The starting design is a 93-residue minibinder that lays two helices, 1 and 4, against its target, a bacterial HicB family antitoxin of a type II toxin-antitoxin system.

Target sequence: MKQPVQTSLKEGVNFIKLNRLPNKKLLSPLDAIVEPDDDGYIARTTDLPLYSFGDDIVEAVDSLKHEIESLYNDLMENDEFTEDWLRIKSFLKERITDFP

Starting design: DDEEEKKFLKFLKRILKKRLKSLFSSSKAFRKIFKEFEEEAEEEEEEEEDEDYLEEMNSLINLAEKLVKEHGKSSSLGRILDDYYPFFVGPLQ

Co-folded model of the target and the binder:
């Protein structure tokens, strides 16, 4: 049985900080916003156009963390980007590290 | 120069496709959309000699938007797709 998740977060826009990533070291907190939607919850970063969806808040946030890591991995594979994509890469590079 | 641009656009197409699959697989509510997206996106990816990756990315976003509309999903998904557009197809490239 899956029940709607009732959390302490307020309805509407909730600002949260991501303090940890599942597989990488986060050097400074990332800002995120969680908001309800008809089909669940949307989580997004405030500084990047990364979005995720989840059936509940925990799932949405966990998905956003994985999206952040996935984008980081993809961008670290390549050095040839447009100016706008270089800004995205630099933002992530300053805040995330693979550990030596 | 043109070869490096092609490599970059091919890379962006891979990122976009991964983002869209992840988005549609994020909820049971999107199961039909995800299945249809995978089927149609795979069929559009035929063997190509000289690919127009920018048009392919535009087609992927249009497909995603069509499926969201057909299945009566929330305007929030549409908003997310609109935000993906400038990063992959629009002026931010």
């Amino acid at each position: 049985m899956k029940q709607p998740v009732q959390t302490s977060l307020k309805e509407g826009v909730n600002f949260i900080k991501l303090n940890r990533l599942p597989n990488k070291k986060l050097l400074s907190p990332l800002d995120a916003i969680v908001e309800p939607d008809d089909d669940g919850y949307i989580a997004r970063t405030t500084d990047l156009p990364l979005y995720s969806f989840g059936d509940d808040i925990v799932e949405a946030v966990d998905s956003l963390k994985h999206e952040i890591e996935s984008l980081y991995n993809d961008l670290m594979e390549n050095d040839e980007f447009t100016e706008d994509w270089l800004r995205i890469k630099s933002f992530l590079k300053e805040r995330i590290t693979d550990f030596p | 120069d043109d070869e490096e641009e092609k490599k970059f656009l091919k890379f962006l197409k891979r990122i976009l496709k991964k983002r869209l699959k992840s988005l549609f697989s994020s909820s049971k509510a999107f199961r039909k959309i995800f299945k249809e997206f995978e089927e149609e996106a795979e069929e559009e990816e035929e063997e190509e000699e000289d690919e127009d990756y920018l048009e392919e990315m535009n087609s992927l976003i249009n497909l995603a938007e069509k499926l969201v509309k057909e299945h009566g999903k929330s305007s929030s998904l549409g908003r997310i797709l609109d935000d993906y557009y400038p990063f992959f197809v629009g002026p931010l490239q």

On binder helix 1, F8, F11 and L12 cover the target's patch around F81 and W85, while R14, K18 and R19 form salt bridges among target E67, D74 and E77. Helix 4 lies across target Y51 and reaches W85. All structures and outcomes here are computed, and none has been confirmed by experiment. Swaps are made in the binder, and each variant is compared with the parent sequence, the best design up to that point.

The first variant has S to V at position 26 and Q to G at position 93. S26 rests against target F53, and Q93 grazes target T82. Predicted affinity decreases sharply, and no reliable binding arrangement emerges. Branched valine may crowd F53, but the swaps cannot be separated.

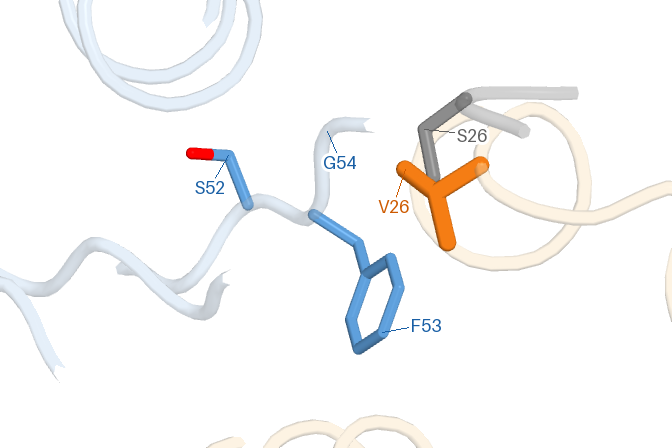
S to V at position 26 near target S52, F53 and G54, overlaid on the parent's pose, with the old side chain gray, the new one orange and target residues blue. Throughout, dashed lines are the polar contacts of just the one model drawn; the text goes by what most predictions agree on, which may be fewer bonds.

Next come L to F at position 23 and K to H at position 73, where the original residues only brush target F53 and D39, respectively. This variant ranks far worse and cannot be placed with confidence. Such faint contacts do not explain the drop.

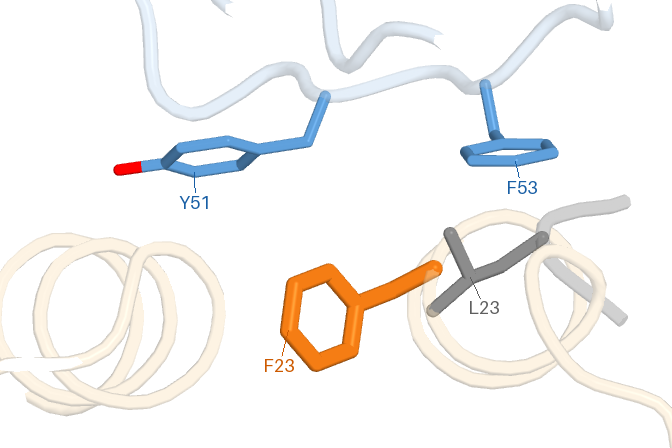
L to F at position 23, with target Y51 and F53.

K to R at position 73 is paired with Q to R at position 93, again at the fringes of target D39 and T82. Predicted affinity is lower. R73 forms a salt bridge with D39 and R93 finds no steady partner, while binder R14 loses its bridges to target D74 and E77. The peripheral gain seems not to repay that loss.

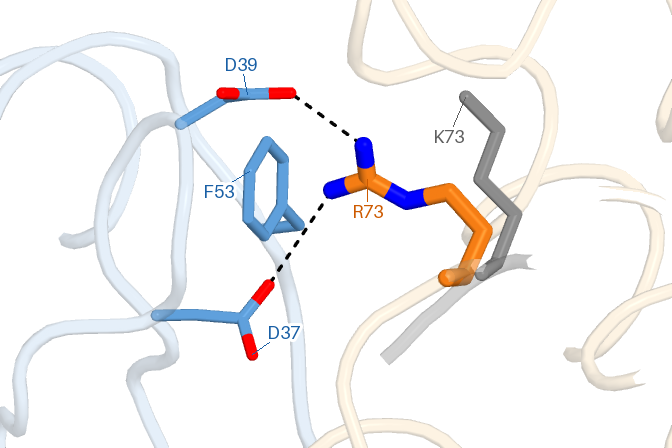
K to R at position 73, with target D37, D39 and F53.

Another variant carries S to A at position 26, against target F53, and Q to S at position 93, near target T82. It is predicted to bind much more weakly, with no dependable pose. Alanine is small, so crowding cannot explain both results at position 26. The serine hydroxyl may matter, although Q93 changes both times too.

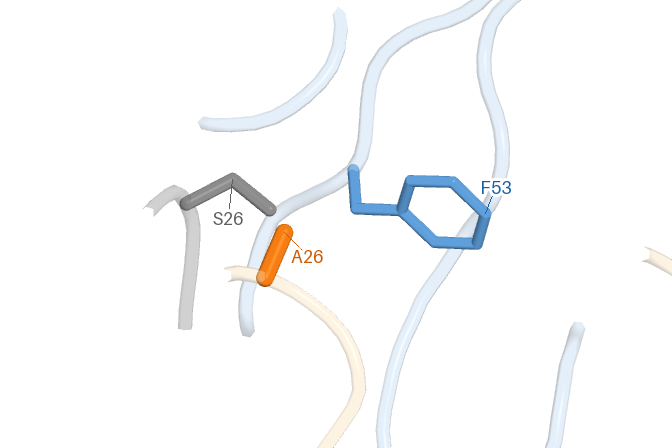
S to A at position 26, with target F53.

K to E at position 18 alters a salt-bridge partner of target D74, and L to Y at position 23 enlarges a residue at the edge of target F53. The pair is predicted to destabilize the complex greatly, leaving its geometry uncertain. Glutamate probably repels D74, and both variants with a ring at position 23 fare badly.

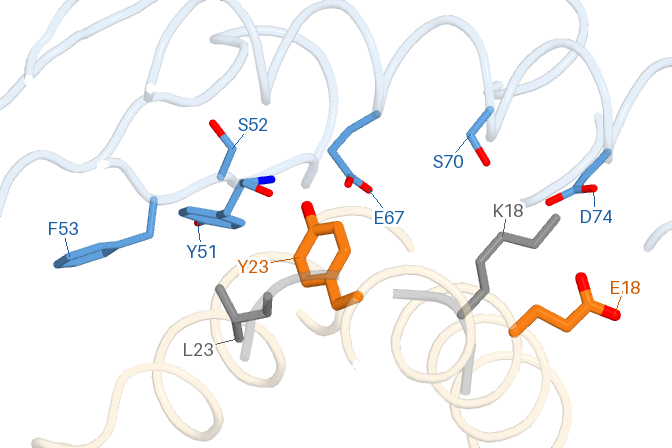
K to E at position 18 and L to Y at position 23, overlaid on the parent's pose, with target Y51, F53, E67 and D74.

K to R at position 18, opposite target D74, comes with L to F at position 92, which skims target T82. Predicted affinity is far lower, and the placement is unreliable. Arginine preserves the charge, so the cause is unclear.

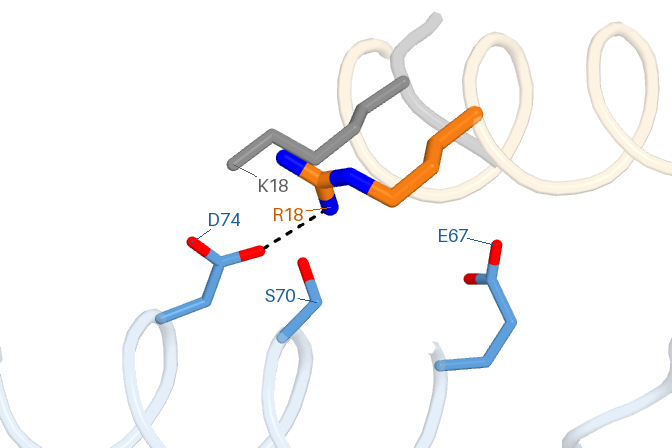
K to R at position 18, with target E67, S70 and D74.

The next swaps are F to L at position 11 and L to E at position 12. F11 lies against target D74, L75 and F81, and L12 against target W85. The variant ranks much worse. L11 touches target N78 and F81, E12 wedges among F81, T82 and W85 while hydrogen bonding to T82, and binder R14 loses both salt bridges. Burying a charge beside aromatic rings is a plausible cost.

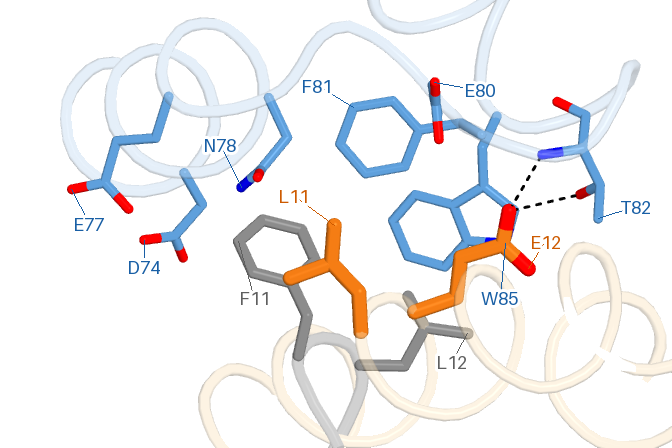
F to L at position 11 and L to E at position 12, with target N78, F81, T82 and W85.

F to N at position 11, facing target D74, L75 and F81, is combined with A to R at position 29, just in reach of target D39. Predicted affinity increases, and this becomes the parent sequence. N11 hydrogen bonds to target N78 and the E80 backbone while still touching F81, whereas R29 only grazes D39 and G40. Binder I15 gains contact with F81 and R19 bridges to D74, though a few contacts elsewhere disappear. A small amide may suit this loop's polar groups, but neither swap is tested alone.

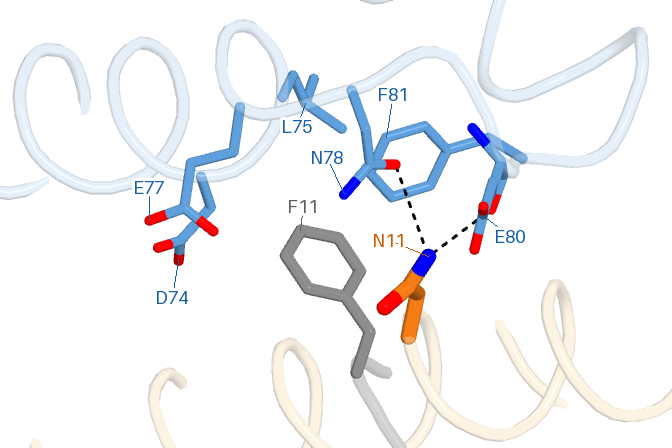
F to N at position 11, with target D74, L75, N78, E80 and F81.

F to Q at position 8 and S to A at position 27 follow. F8 leans on target E80, F81 and T82, and S27 lightly meets target F53. The variant is predicted to bind more tightly, so both swaps join the parent sequence. Q8 keeps those contacts and adds a hydrogen bond to the F81 backbone, a possible source of the gain, while A27 remains marginal. In this parent's model, R29 forms a salt bridge with target D37.

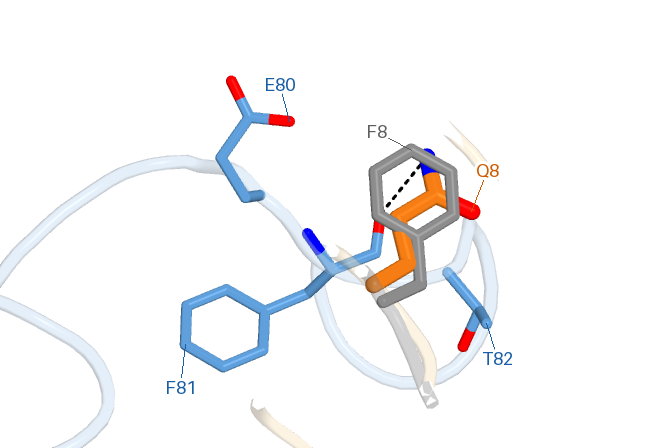
F to Q at position 8, with target E80, F81 and T82.

R to W at position 19 accompanies R to K at position 29. R19 bridges to target E67 and D74 and hydrogen bonds to S70, while R29 engages target D37 and D39. Predicted affinity decreases. W19 settles against target P49 and L50, and K29 pairs with D38 instead. Nonpolar contact seems a poor substitute for the charged network.

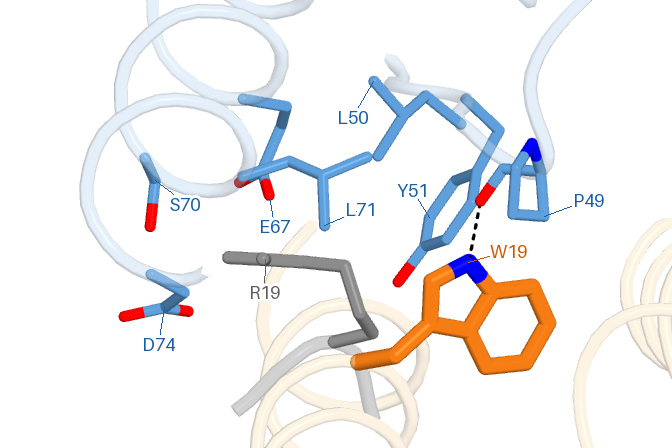
R to W at position 19, with target P49, L50, E67, S70 and D74.

K to R at position 18 returns, now with S to G at position 22. K18 pairs with target D74, and S22 hydrogen bonds to target E67. Predicted affinity is essentially unchanged, and the parent sequence stays. R18 keeps the salt bridge, while G22 gives up the hydrogen bond. Arginine thus appears acceptable here, and the serine dispensable.

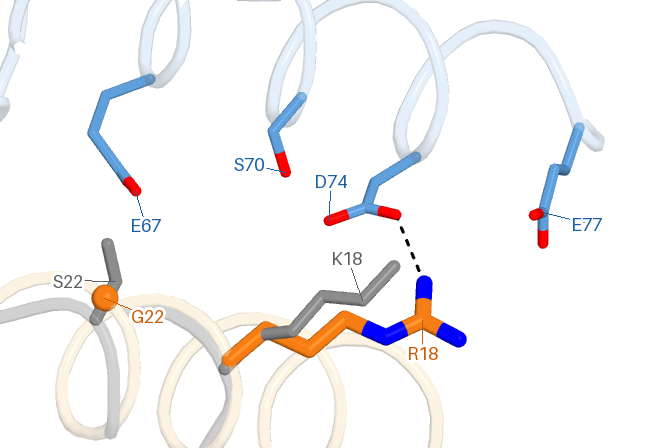
K to R at position 18 and S to G at position 22, with target E67, S70, D74 and E77.

L to F at position 12 is tested with S to P at position 76. L12 contacts target W85, and S76 hydrogen bonds to target D37 beside F53. The variant ranks far worse, without a trustworthy pose. Proline lacks the hydroxyl and may distort helix 4, though phenylalanine could also fit poorly against W85.

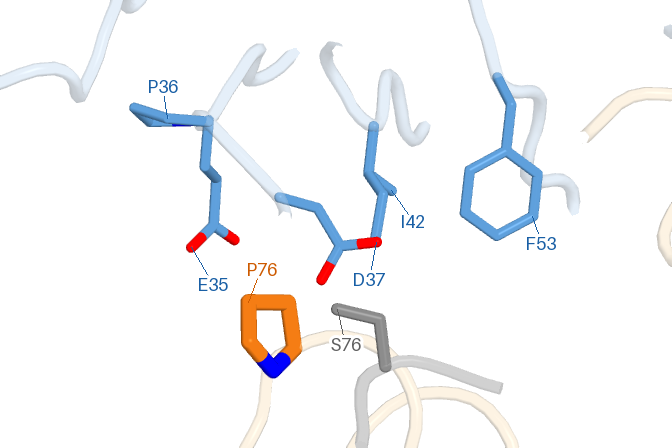
S to P at position 76, with target D37, I42 and F53.

R to N at position 29 and S to E at position 74 change two partners of target D37, held by a salt bridge and a hydrogen bond, respectively. Predicted affinity is lower. Neither new residue keeps a steady contact, suggesting that this acidic loop prefers positive charge and short hydrogen-bond donors.

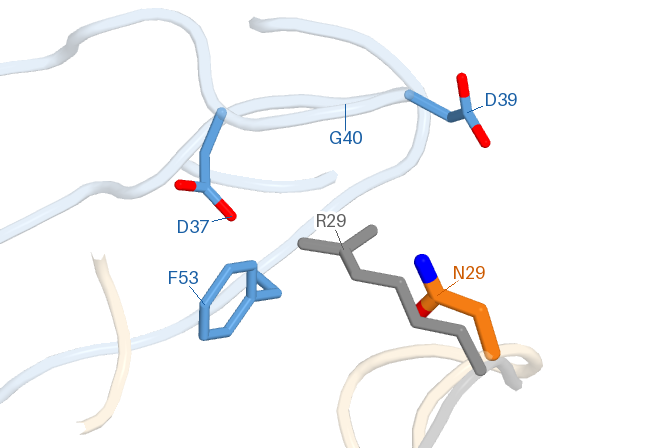
R to N at position 29, with target D37, D39, G40 and F53.

L to R at position 12 and F to W at position 88 replace two residues that flank target W85. The swaps are predicted to destabilize the complex strongly. R12 still touches W85 and bridges to target D84, but W88 loses steady contact. Weaker nonpolar cover for W85 may be responsible.

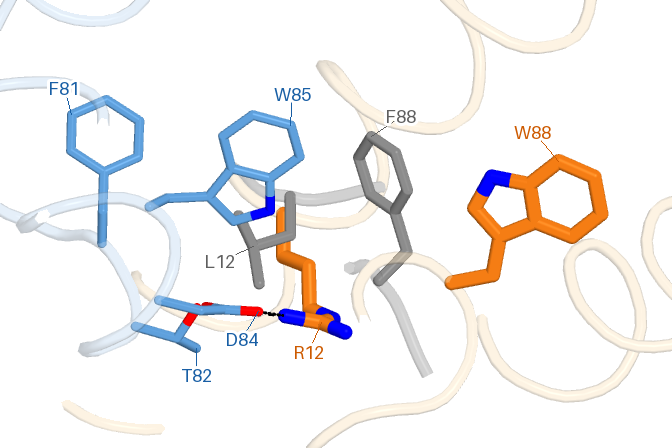
L to R at position 12 and F to W at position 88, with target F81, D84 and W85.

Q to R at position 8 comes with Y to W at position 84. Q8 contacts target E80, F81 and T82, and Y84 rests on target Y51. The variant ranks about level with the parent sequence and is not kept. R8 loses T82 and the bond to the F81 backbone, while W84 retains Y51 and bonds to the target's P49 backbone. These changes may offset each other.

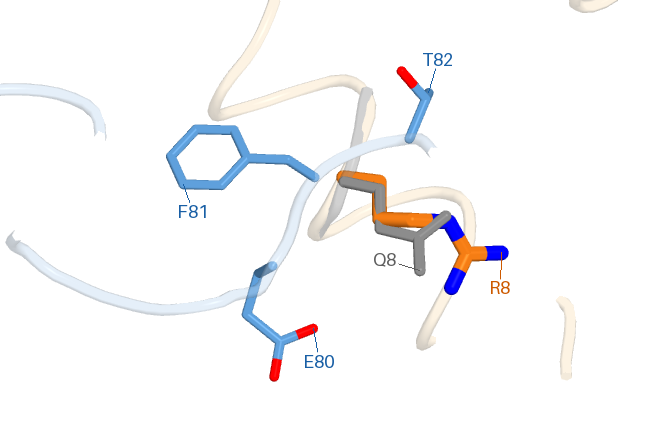
Q to R at position 8, with target E80, F81 and T82.

N to H at position 11 is paired with F to Y at position 88. N11 hydrogen bonds to target N78 and the E80 backbone, and F88 meets target W85. Predicted affinity falls steeply. H11 bonds to E80 but loses N78, and Y88 stays against W85. Histidine may fit the loop less well, or the added hydroxyl may be costly.

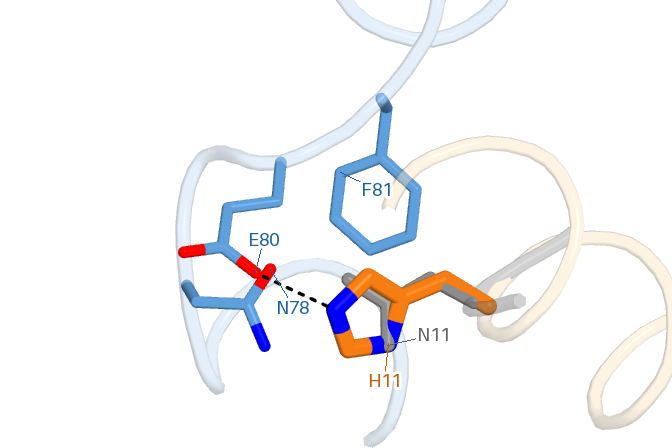
N to H at position 11, with target N78, E80 and F81.

The best design carries F to Q at position 8, F to N at position 11, S to A at position 27 and A to R at position 29. It ranks far better than the start, with a confidently predicted interface.

Final design: DDEEEKKQLKNLKRILKKRLKSLFSSAKRFRKIFKEFEEEAEEEEEEEEDEDYLEEMNSLINLAEKLVKEHGKSSSLGRILDDYYPFFVGPLQ

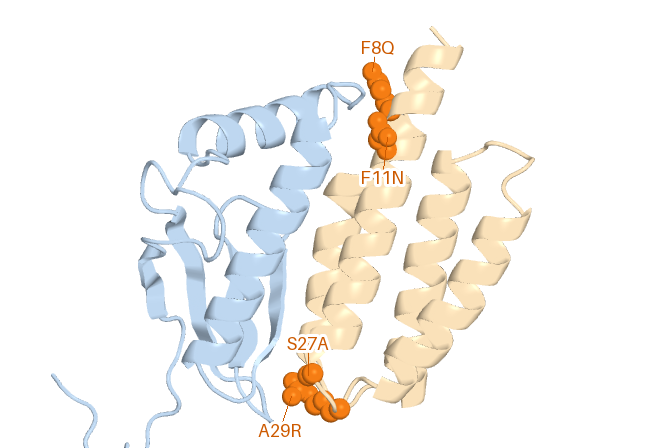
The final complex, with the target pale blue, the binder pale orange and side chains that differ from the start as orange spheres.

The predictions favor amides at binder positions 8 and 11 that hydrogen bond to the target loop from N78 to F81, with nonpolar L12, I15 and F88 around target W85. They favor positive side chains at binder positions 14, 18 and 19 facing target E67, D74 and E77, and R29 with serines 74 and 76 facing target D37. Binder L23 and S26 meet target F53, while I80, D83 and Y84 cover target Y51. Because swaps come in pairs, the cautions are tentative: avoid acids opposite the target's acidic patches, charge at position 12, rings at positions 19 and 23, proline at position 76, and replacing S26 or F88.